Interviewer: What is the target?

Designer: ThiS, a small sulfur carrier protein in thiamine biosynthesis. The binder is a nanobody, numbered sequentially rather than by an antibody scheme.

Interviewer: The target sequence is: MLQNRVVSGQRGNMPKTIMIRLNGEEYSTGAATLAGLISELGLEQRMIAIERNLEVVPKSQYASTPLITGDRIELVHMIGGG

The starting nanobody is: QVQLVETGGGLVQAGGSLRLSCAASGSISSILAMGWFRQAPGKEREFVATIYVDAGKTYYADSVKGRFTISRDNGKNMVYLQMHSLKPEDTAIYYCAANHGVSVYNPEAFKYWGQGTQVTVSS

Co-folded model of the target and the binder:
Amino acid sequence: MLQNRVVSGQRGNMPKTIMIRLNGEEYSTGAATLAGLISELGLEQRMIAIERNLEVVPKSQYASTPLITGDRIELVHMIGGG
Amino acid sequence: QVQLVETGGGLVQAGGSLRLSCAASGSISSILAMGWFRQAPGKEREFVATIYVDAGKTYYADSVKGRFTISRDNGKNMVYLQMHSLKPEDTAIYYCAANHGVSVYNPEAFKYWGQGTQVTVSS
């Protein structure tokens, strides 16, 4: 699916984007990995938990976990208190 | 708890501009996204724009793209909605909302809501 931003940034090479489901919503991302997605969302400094396609992914594996069109990502922000 | 207070609503002619402000206070460190939703009489609350507070990435409803800009004031816990080229169809109560998660569009995912500010666009 072509991003609506293409007219302002398109000069011959368009960044690759894919469509995933993020917490039940369609989300278009230019990230290739979970680490890239976390950076795109600004969550590097947050306590989070991620399931990809119903499997928990530990933080040590974010950089090596590719994103594929149609991936189901569930992301929980763990905030203080219990 | 988080409190959100909107300001800046009013009456404006079609083609005009208006800037809405949302001040967030309280336990705001847990907020990942803030956004604007609107509700016209007899209609359901609809998504307008969302910003991720740390990354600054923004999202817009198709109906407002190119006319509205969401932004934040770094360190002041303020989010703004700059509205240009206003149309009578933009007439609604505009609500500021905040979310602990990464949801962008679904109002049910936003835990905190302001009281709303009226925007009326006359033809």
């Amino acid at each position: 699916m072509l991003q609506n931003r293409v007219v302002s940034g398109q000069r011959g090479n368009m960044p690759k984007t894919i469509m995933i489901r993020l917490n039940g919503e369609e989300y278009s991302t230019g990230a290739a990995t979970l680490a890239g997605l976390i950076s795109e969302l600004g969550l590097e400094q947050r306590m989070i938990a991620i399931e990809r396609n119903l499997e928990v992914v530990p933080k040590s594996q974010y950089a090596s976990t590719p994103l594929i069109t149609g991936d189901r990502i569930e992301l929980v922000h763990m905030i203080g208190g219990g | 708890q988080v409190q959100l207070v909107e300001t800046g609503g009013g009456l404006v002619q079609a083609g005009g501009s208006l800037r809405l402000s949302c001040a967030a206070s309280g336990s705001i460190s847990s907020i990942l996204a803030m956004g604007w939703f609107r509700q016209a009489p007899g209609k359901e609350r609809e998504f307008v724009a969302t910003i991720y507070v740390d990354a600054g990435k923004t999202y817009y409803a198709d109906s407002v793209k190119g006319r509205f800009t969401i932004s934040r004031d770094n360190g002041k816990n303020m989010v703004y909605l700059q509205m240009h080229s206003l149309k009578p169809e933009d007439t609604a109560i505009y609500y500021c909302a905040a979310n602990h998660g990464v949801s962008v569009y679904n109002p049910e995912a936003f835990k905190y809501w302001g009281q709303g500010t009226q925007v009326t666009v006359s033809s």

Where is the site?

Designer: It spans the target's strand residues around Glu25, Tyr27 and His77, helix residues Glu40 and Leu41, and loop residues including Arg46 and Ile79. All structures and binding effects here come from a computer model, not from measurement.

Interviewer: What does leucine in place of the nanobody's Val104 do?

Designer: Val104, in CDR3, hydrogen-bonds through its backbone to the target's Glu25. The mutant is predicted to strengthen binding greatly and becomes the incumbent, the design that further changes build on. Leucine keeps that bond and also lies against the target's Tyr27, so its longer reach probably buries more of the ring.

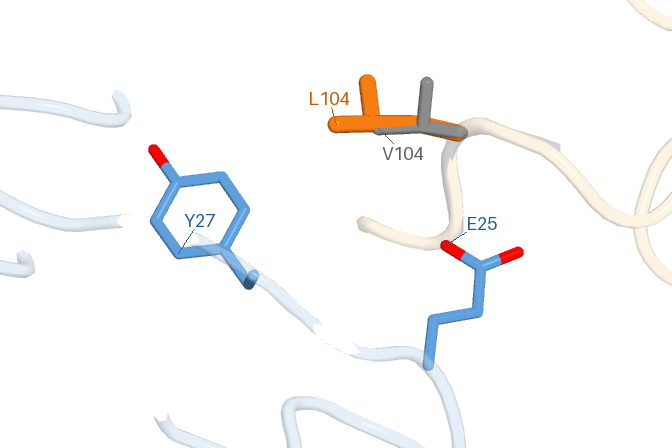
Leucine in place of Val104 near the target's Glu25 and Tyr27, with the old side chain gray, the new one orange and target residues blue. Only one of the repeated predictions is pictured each time, with dashes for its possible hydrogen bonds; a bond that most other predictions lack is treated as absent in the text.

Interviewer: What about tyrosine in place of Ser30, valine in place of Ser103 and arginine in place of Leu104?

Designer: Ser30, in CDR1, touches the target's Ile79, Ser103 only grazes Asn23 and Glu25, and Leu104 meets Glu25 and Tyr27. This mutant comes out behind in the prediction. Tyr30 hydrogen-bonds to the target's glycine tail, and Val103 stays peripheral. However, neither Arg104 nor the nanobody's Tyr59 packs against Tyr27 now, which may outweigh the new bonds.

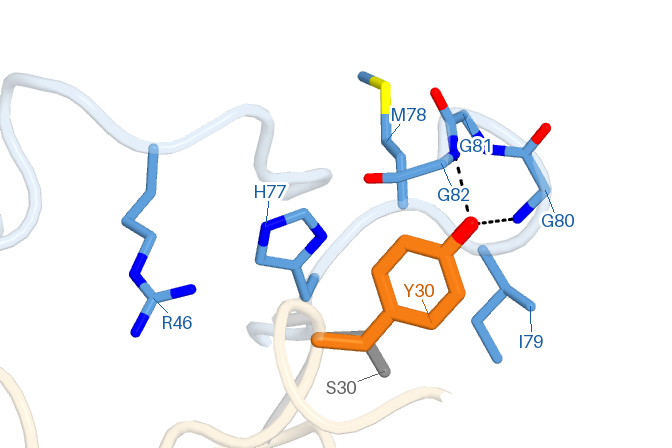
Tyrosine in place of Ser30 near the target's His77, Ile79 and Gly80 to Gly82, with the old binder overlaid on the new pose.

Interviewer: And phenylalanine in place of Tyr59?

Designer: Tyr59, in CDR2, both rests against the target's Tyr27 and hydrogen-bonds to it. The modelled interface improves, and Phe59 is carried forward. The ring contact survives without the hydroxyl, suggesting that the bond was dispensable. The nanobody's Lys57 also forms a salt bridge with the target's Glu40.

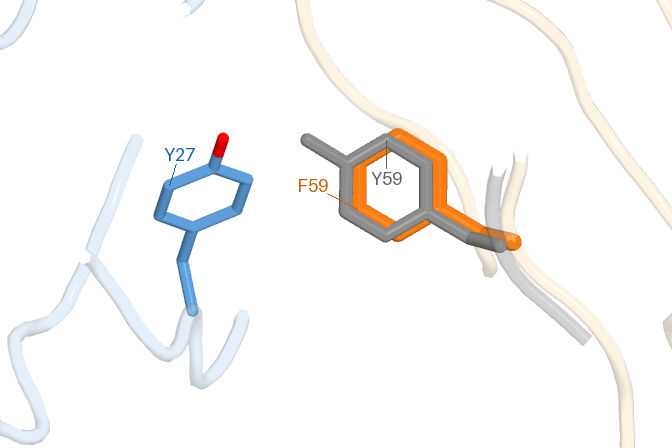
Phenylalanine in place of Tyr59 beside the target's Tyr27.

Interviewer: Suppose CDR3 takes aspartate in place of His100, glutamine in place of Gly101 and arginine in place of Tyr105?

Designer: His100 bonds through its backbone to the target's His77 and touches Ile79. Gly101 has no stable contact, while Tyr105 has packing and a backbone bond with Glu25. The mutant is superior by the score and becomes the incumbent. Asp100 preserves histidine's contacts, Gln101 rests on His77 and bonds to its backbone, and Arg105 reaches the backbone of Glu26. These polar links to the target's strands may help, though no change is isolated.

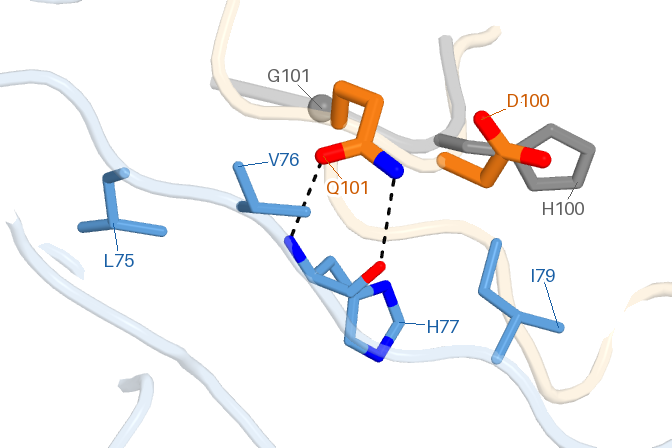
Aspartate in place of His100 and glutamine in place of Gly101 near the target's Leu75, Val76, His77 and Ile79.

Interviewer: How does proline in place of Arg105 fare?

Designer: Arg105 holds the target's Glu25 through its backbone and also bonds to Glu26. Proline is predicted to impair binding severely, so arginine stays. The model cannot place this mutant reliably. Proline lacks an amide hydrogen and restricts the backbone, so it plausibly disrupts the loop's pairing with Glu25.

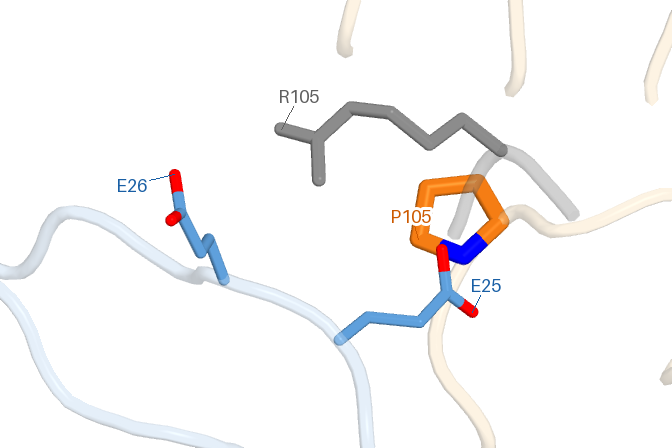
Proline in place of Arg105, overlaid on the earlier pose near the target's Glu25 and Glu26.

Interviewer: What of threonine in place of Leu32, tyrosine in place of Phe59 and lysine in place of Ser103?

Designer: Leu32, in CDR1, nestles against the target's Leu43, Arg46 and His77. Phe59 meets Tyr27, and Ser103 brushes Glu25. The mutant falls far behind in the prediction. Thr32 loses Leu43, Tyr59 restores its hydrogen bond, and Lys103 engages Asn23. Poorer nonpolar filling at 32 could contribute, and tyrosine at 59 has already proved less favored in the model.

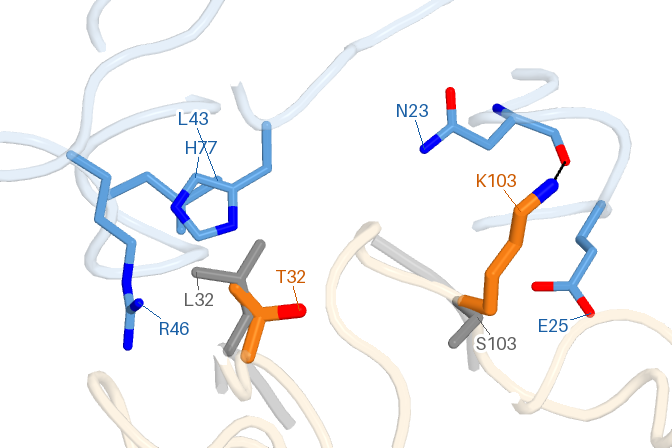
Threonine in place of Leu32 and lysine in place of Ser103, with the target's Asn23, Glu25, Leu43, Arg46 and His77.

Interviewer: And glycine in place of Ser30, arginine in place of Leu32 and alanine in place of Asp100?

Designer: Ser30 and Asp100 touch the target's Ile79, Asp100 also bonds to His77, and Leu32 meets Leu43, Arg46 and His77. The modelled interface deteriorates sharply, and the incumbent stands. No dependable pose emerges, so contacts cannot explain it, though Arg32 might be repelled by the target's Arg46.

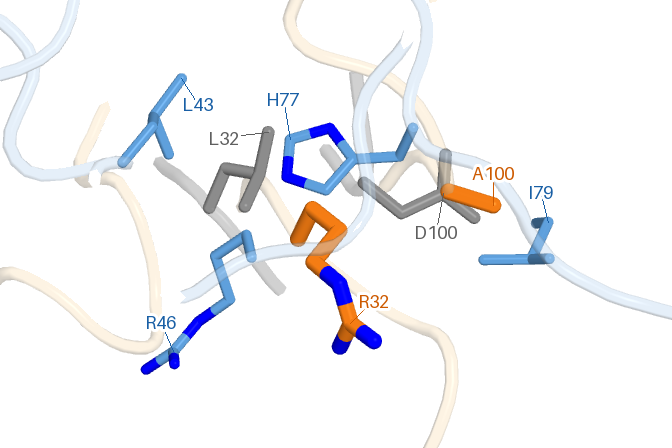
Arginine in place of Leu32 and alanine in place of Asp100, with the target's Leu43, Arg46, His77 and Ile79.

Interviewer: What happens with serine in place of Ala55 and phenylalanine in place of Arg105?

Designer: Ala55, in CDR2, skims the target from Ser39 to Gly42, and Arg105 bonds to Glu25 and Glu26. The pair is predicted to improve binding, and both are kept. Ser55 hydrogen-bonds to the backbone of the target's Glu40. Phe105 gives up Glu26 but lies against Glu25, retaining the backbone bond. Either new contact could account for the gain.

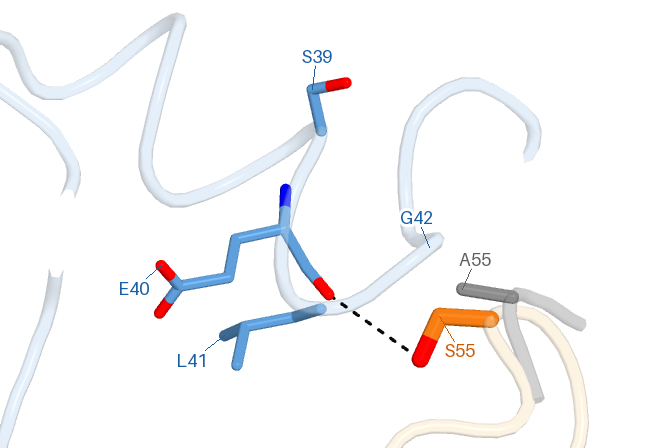
Serine in place of Ala55 beside the target's Ser39, Glu40, Leu41 and Gly42.

Interviewer: How about threonine in place of Ser29 and tyrosine in place of Ser55?

Designer: Ser29, in CDR1, bonds through its backbone to the target's Arg46, and Ser55 bonds to Glu40. This mutant is far inferior by the score and is dropped. Its pose is too uncertain to interpret. Tyrosine may be too bulky beside the target's helix, but threonine could also be responsible.

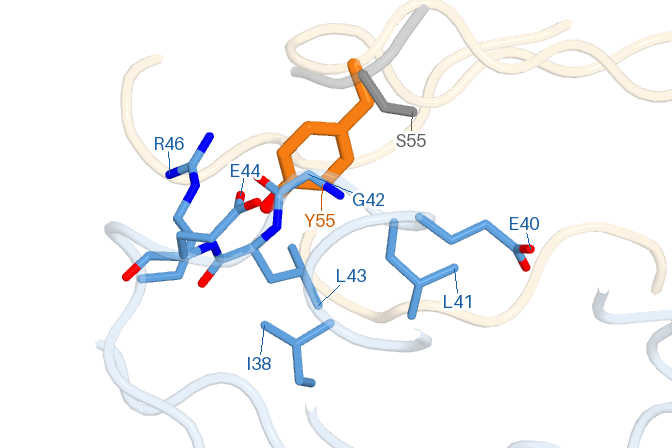
Tyrosine in place of Ser55, overlaid on the earlier pose near the target's Glu40 to Glu44 and Arg46.

Interviewer: And proline in place of Ser30, glycine in place of Leu32 and tryptophan in place of Asp100?

Designer: Ser30 and Asp100 each have a backbone bond to the target's His77 and touch Ile79, while Leu32 meets Leu43, Arg46 and His77. The combination is predicted to weaken binding drastically, leaving the incumbent in place. Again the model settles on no trustworthy arrangement. Stiffening CDR1, removing leucine's side chain and adding a bulky ring could each disturb this patch.

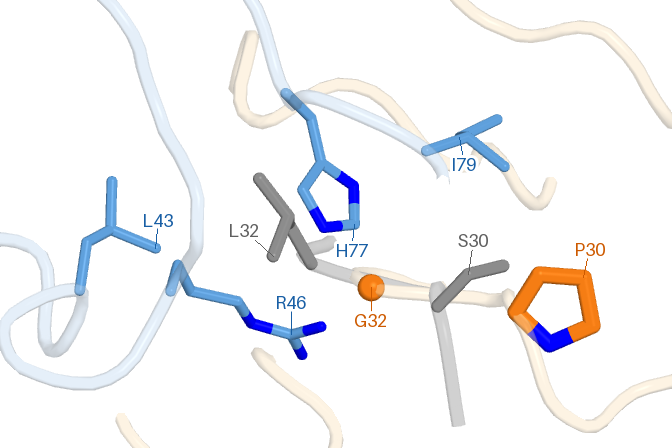
Glycine in place of Leu32 and proline in place of Ser30, with the target's Leu43, Arg46, His77 and Ile79.

Interviewer: What about leucine in place of Tyr52, threonine in place of Ser103 and arginine in place of Phe105?

Designer: Tyr52, in CDR2, leans on the target's Leu41, Ser103 grazes Asn23 and Glu25, and Phe105 packs and bonds with Glu25. The mutant comes out ahead in the prediction and takes over as incumbent. Leu52 and Thr103 make little contact, while Arg105 recovers the Glu26 bond. The nanobody's Asp54, Ser55 and Lys57 settle against the target's Leu43, Leu41 and Tyr27 respectively, although Ser55 loses its Glu40 bond and Leu32 leaves Leu43. A smaller residue at 52 may let CDR2 reseat, but the credit cannot be divided.

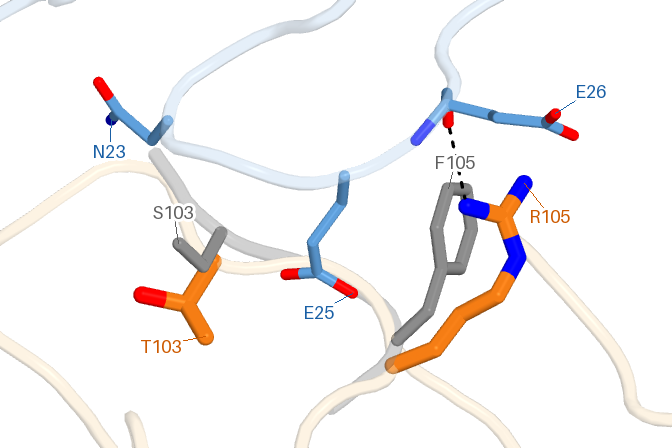
Arginine in place of Phe105 and threonine in place of Ser103 near the target's Asn23, Glu25 and Glu26.

Interviewer: What follows from glutamate in place of Asp54 and glycine in place of Phe59?

Designer: Asp54 touches the target's Gly42 and Leu43 and forms a salt bridge with Arg46. Phe59 covers Tyr27. The modelled interface deteriorates greatly, so neither change is kept. Glu54 preserves the salt bridge, whereas Gly59 has no lasting contact, making the missing ring the likelier cause.

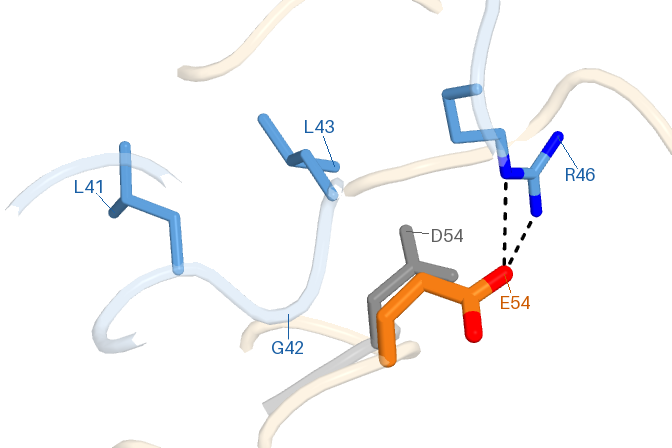
Glutamate in place of Asp54 near the target's Leu41, Gly42, Leu43 and Arg46.

Interviewer: And threonine in place of Ser30, tyrosine in place of Leu32 and arginine in place of Phe59?

Designer: Ser30 meets the target's His77 and Ile79, Leu32 meets Arg46 and His77, and Phe59 meets Tyr27. By the score, this mutant is much inferior to the incumbent. Tyr32 gains Leu43, Ile48 and a hydrogen bond to His77, but Thr30 and the unchanged Asp100 both let go of His77 and Ile79. Arg59 scarcely reaches Tyr27. Loosening both patches probably costs more than tyrosine adds.

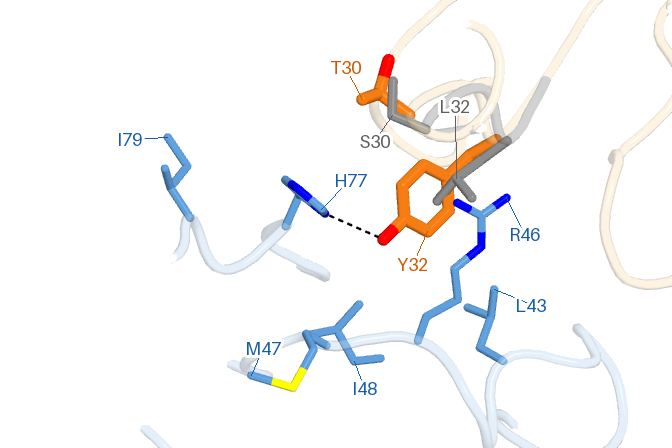
Tyrosine in place of Leu32 and threonine in place of Ser30, with the target's Leu43, Arg46, Ile48, His77 and Ile79.

Interviewer: What about asparagine in place of Leu32 and glycine in place of Asp100?

Designer: Leu32 rests on the target's Arg46 and His77, and Asp100 holds His77 and Ile79. The pair is predicted to impair binding heavily and is set aside. Asn32 hydrogen-bonds to His77 but leaves Arg46, Gly100 hardly touches His77, and the nanobody's Ser30 loses its bond there. The new polar contact apparently cannot replace that network.

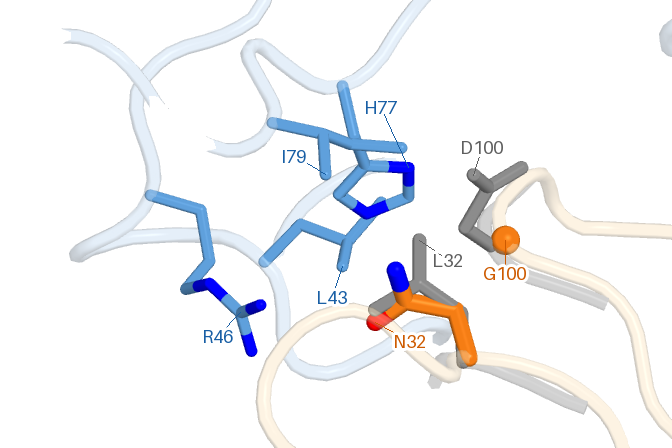
Asparagine in place of Leu32 and glycine in place of Asp100, with the target's Leu43, Arg46, His77 and Ile79.

Interviewer: And phenylalanine in place of Leu32, glutamine in place of Asp100 and isoleucine in place of Leu104?

Designer: Leu32 and Asp100 have those same contacts, while Leu104 lies against the target's Glu25 and Tyr27. This mutant is predicted to weaken binding, so the incumbent remains. Phe32 adds Leu43 and Ile48, and Ile104 keeps Tyr27 and its backbone bond but no longer packs against Glu25. Gln100 only brushes His77, and Ser30's bond there disappears, again suggesting that the hold on His77 matters.

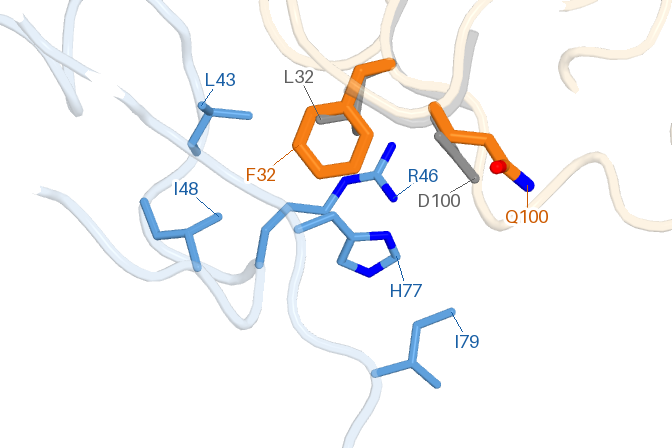
Phenylalanine in place of Leu32 and glutamine in place of Asp100, with the target's Leu43, Arg46, Ile48, His77 and Ile79.

Interviewer: What does alanine in place of Ser55 do?

Designer: Ser55 now sits against the target's Leu41. Predicted binding is essentially unchanged, and serine stays. Alanine makes the same contact, so the hydroxyl seems unnecessary in this setting.

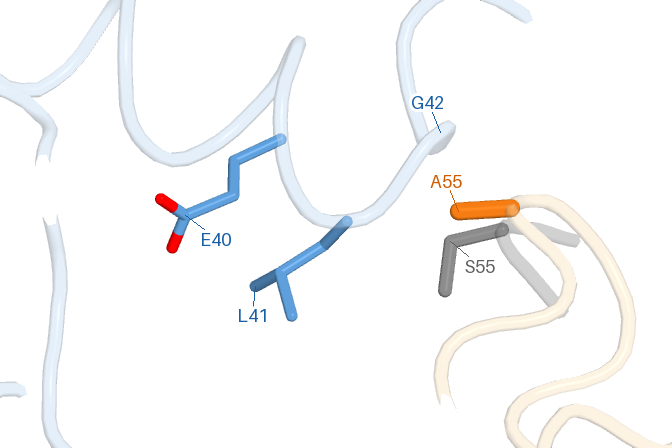
Alanine in place of Ser55 beside the target's Glu40, Leu41 and Gly42.

Interviewer: Which design is best overall?

Designer: The incumbent, whose changes from the start are Leu52, Ser55, Phe59, Asp100, Gln101, Thr103, Leu104 and Arg105. It comes out far ahead of the starting nanobody in the prediction, with a confidently modelled interface.

Its sequence is: QVQLVETGGGLVQAGGSLRLSCAASGSISSILAMGWFRQAPGKEREFVATILVDSGKTFYADSVKGRFTISRDNGKNMVYLQMHSLKPEDTAIYYCAANDQVTLRNPEAFKYWGQGTQVTVSS

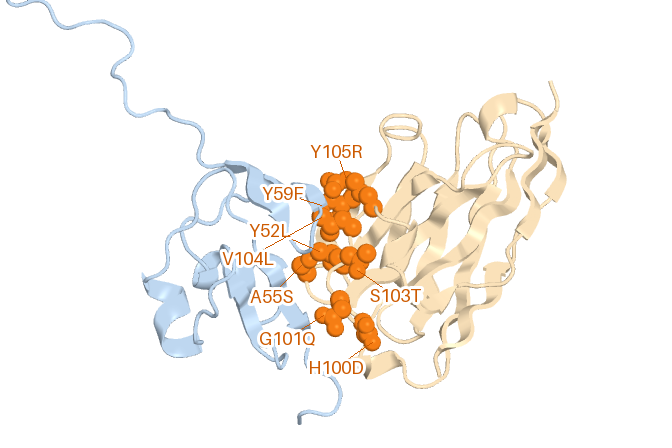
The final complex, with the target pale blue, the nanobody pale orange and side chains that differ from the start as orange spheres.

Interviewer: What does this target want from a binder?

Designer: The predictions favor nonpolar cover for the target's Tyr27, from leucine at 104 and phenylalanine at 59, each supported by a single change. They also favor a CDR3 backbone able to hydrogen-bond to the target's Glu25 from positions 104 to 106. Position 105 accepts arginine, phenylalanine or tyrosine, but proline should be avoided.

The remaining preferences are less certain, since they rest mostly on combined changes. The nanobody's Ser30, Leu32, Asp100 and Gln101 surround the target's His77, and an acidic residue at 54 pairs with its Arg46. Position 55 suits a small side chain, either serine or alanine. Every mutant that replaces Leu32 falls behind in the prediction, though none replaces it alone. Above all, avoid giving up the packing on Tyr27 or the backbone bonds to Glu25 and His77 for extra contacts elsewhere.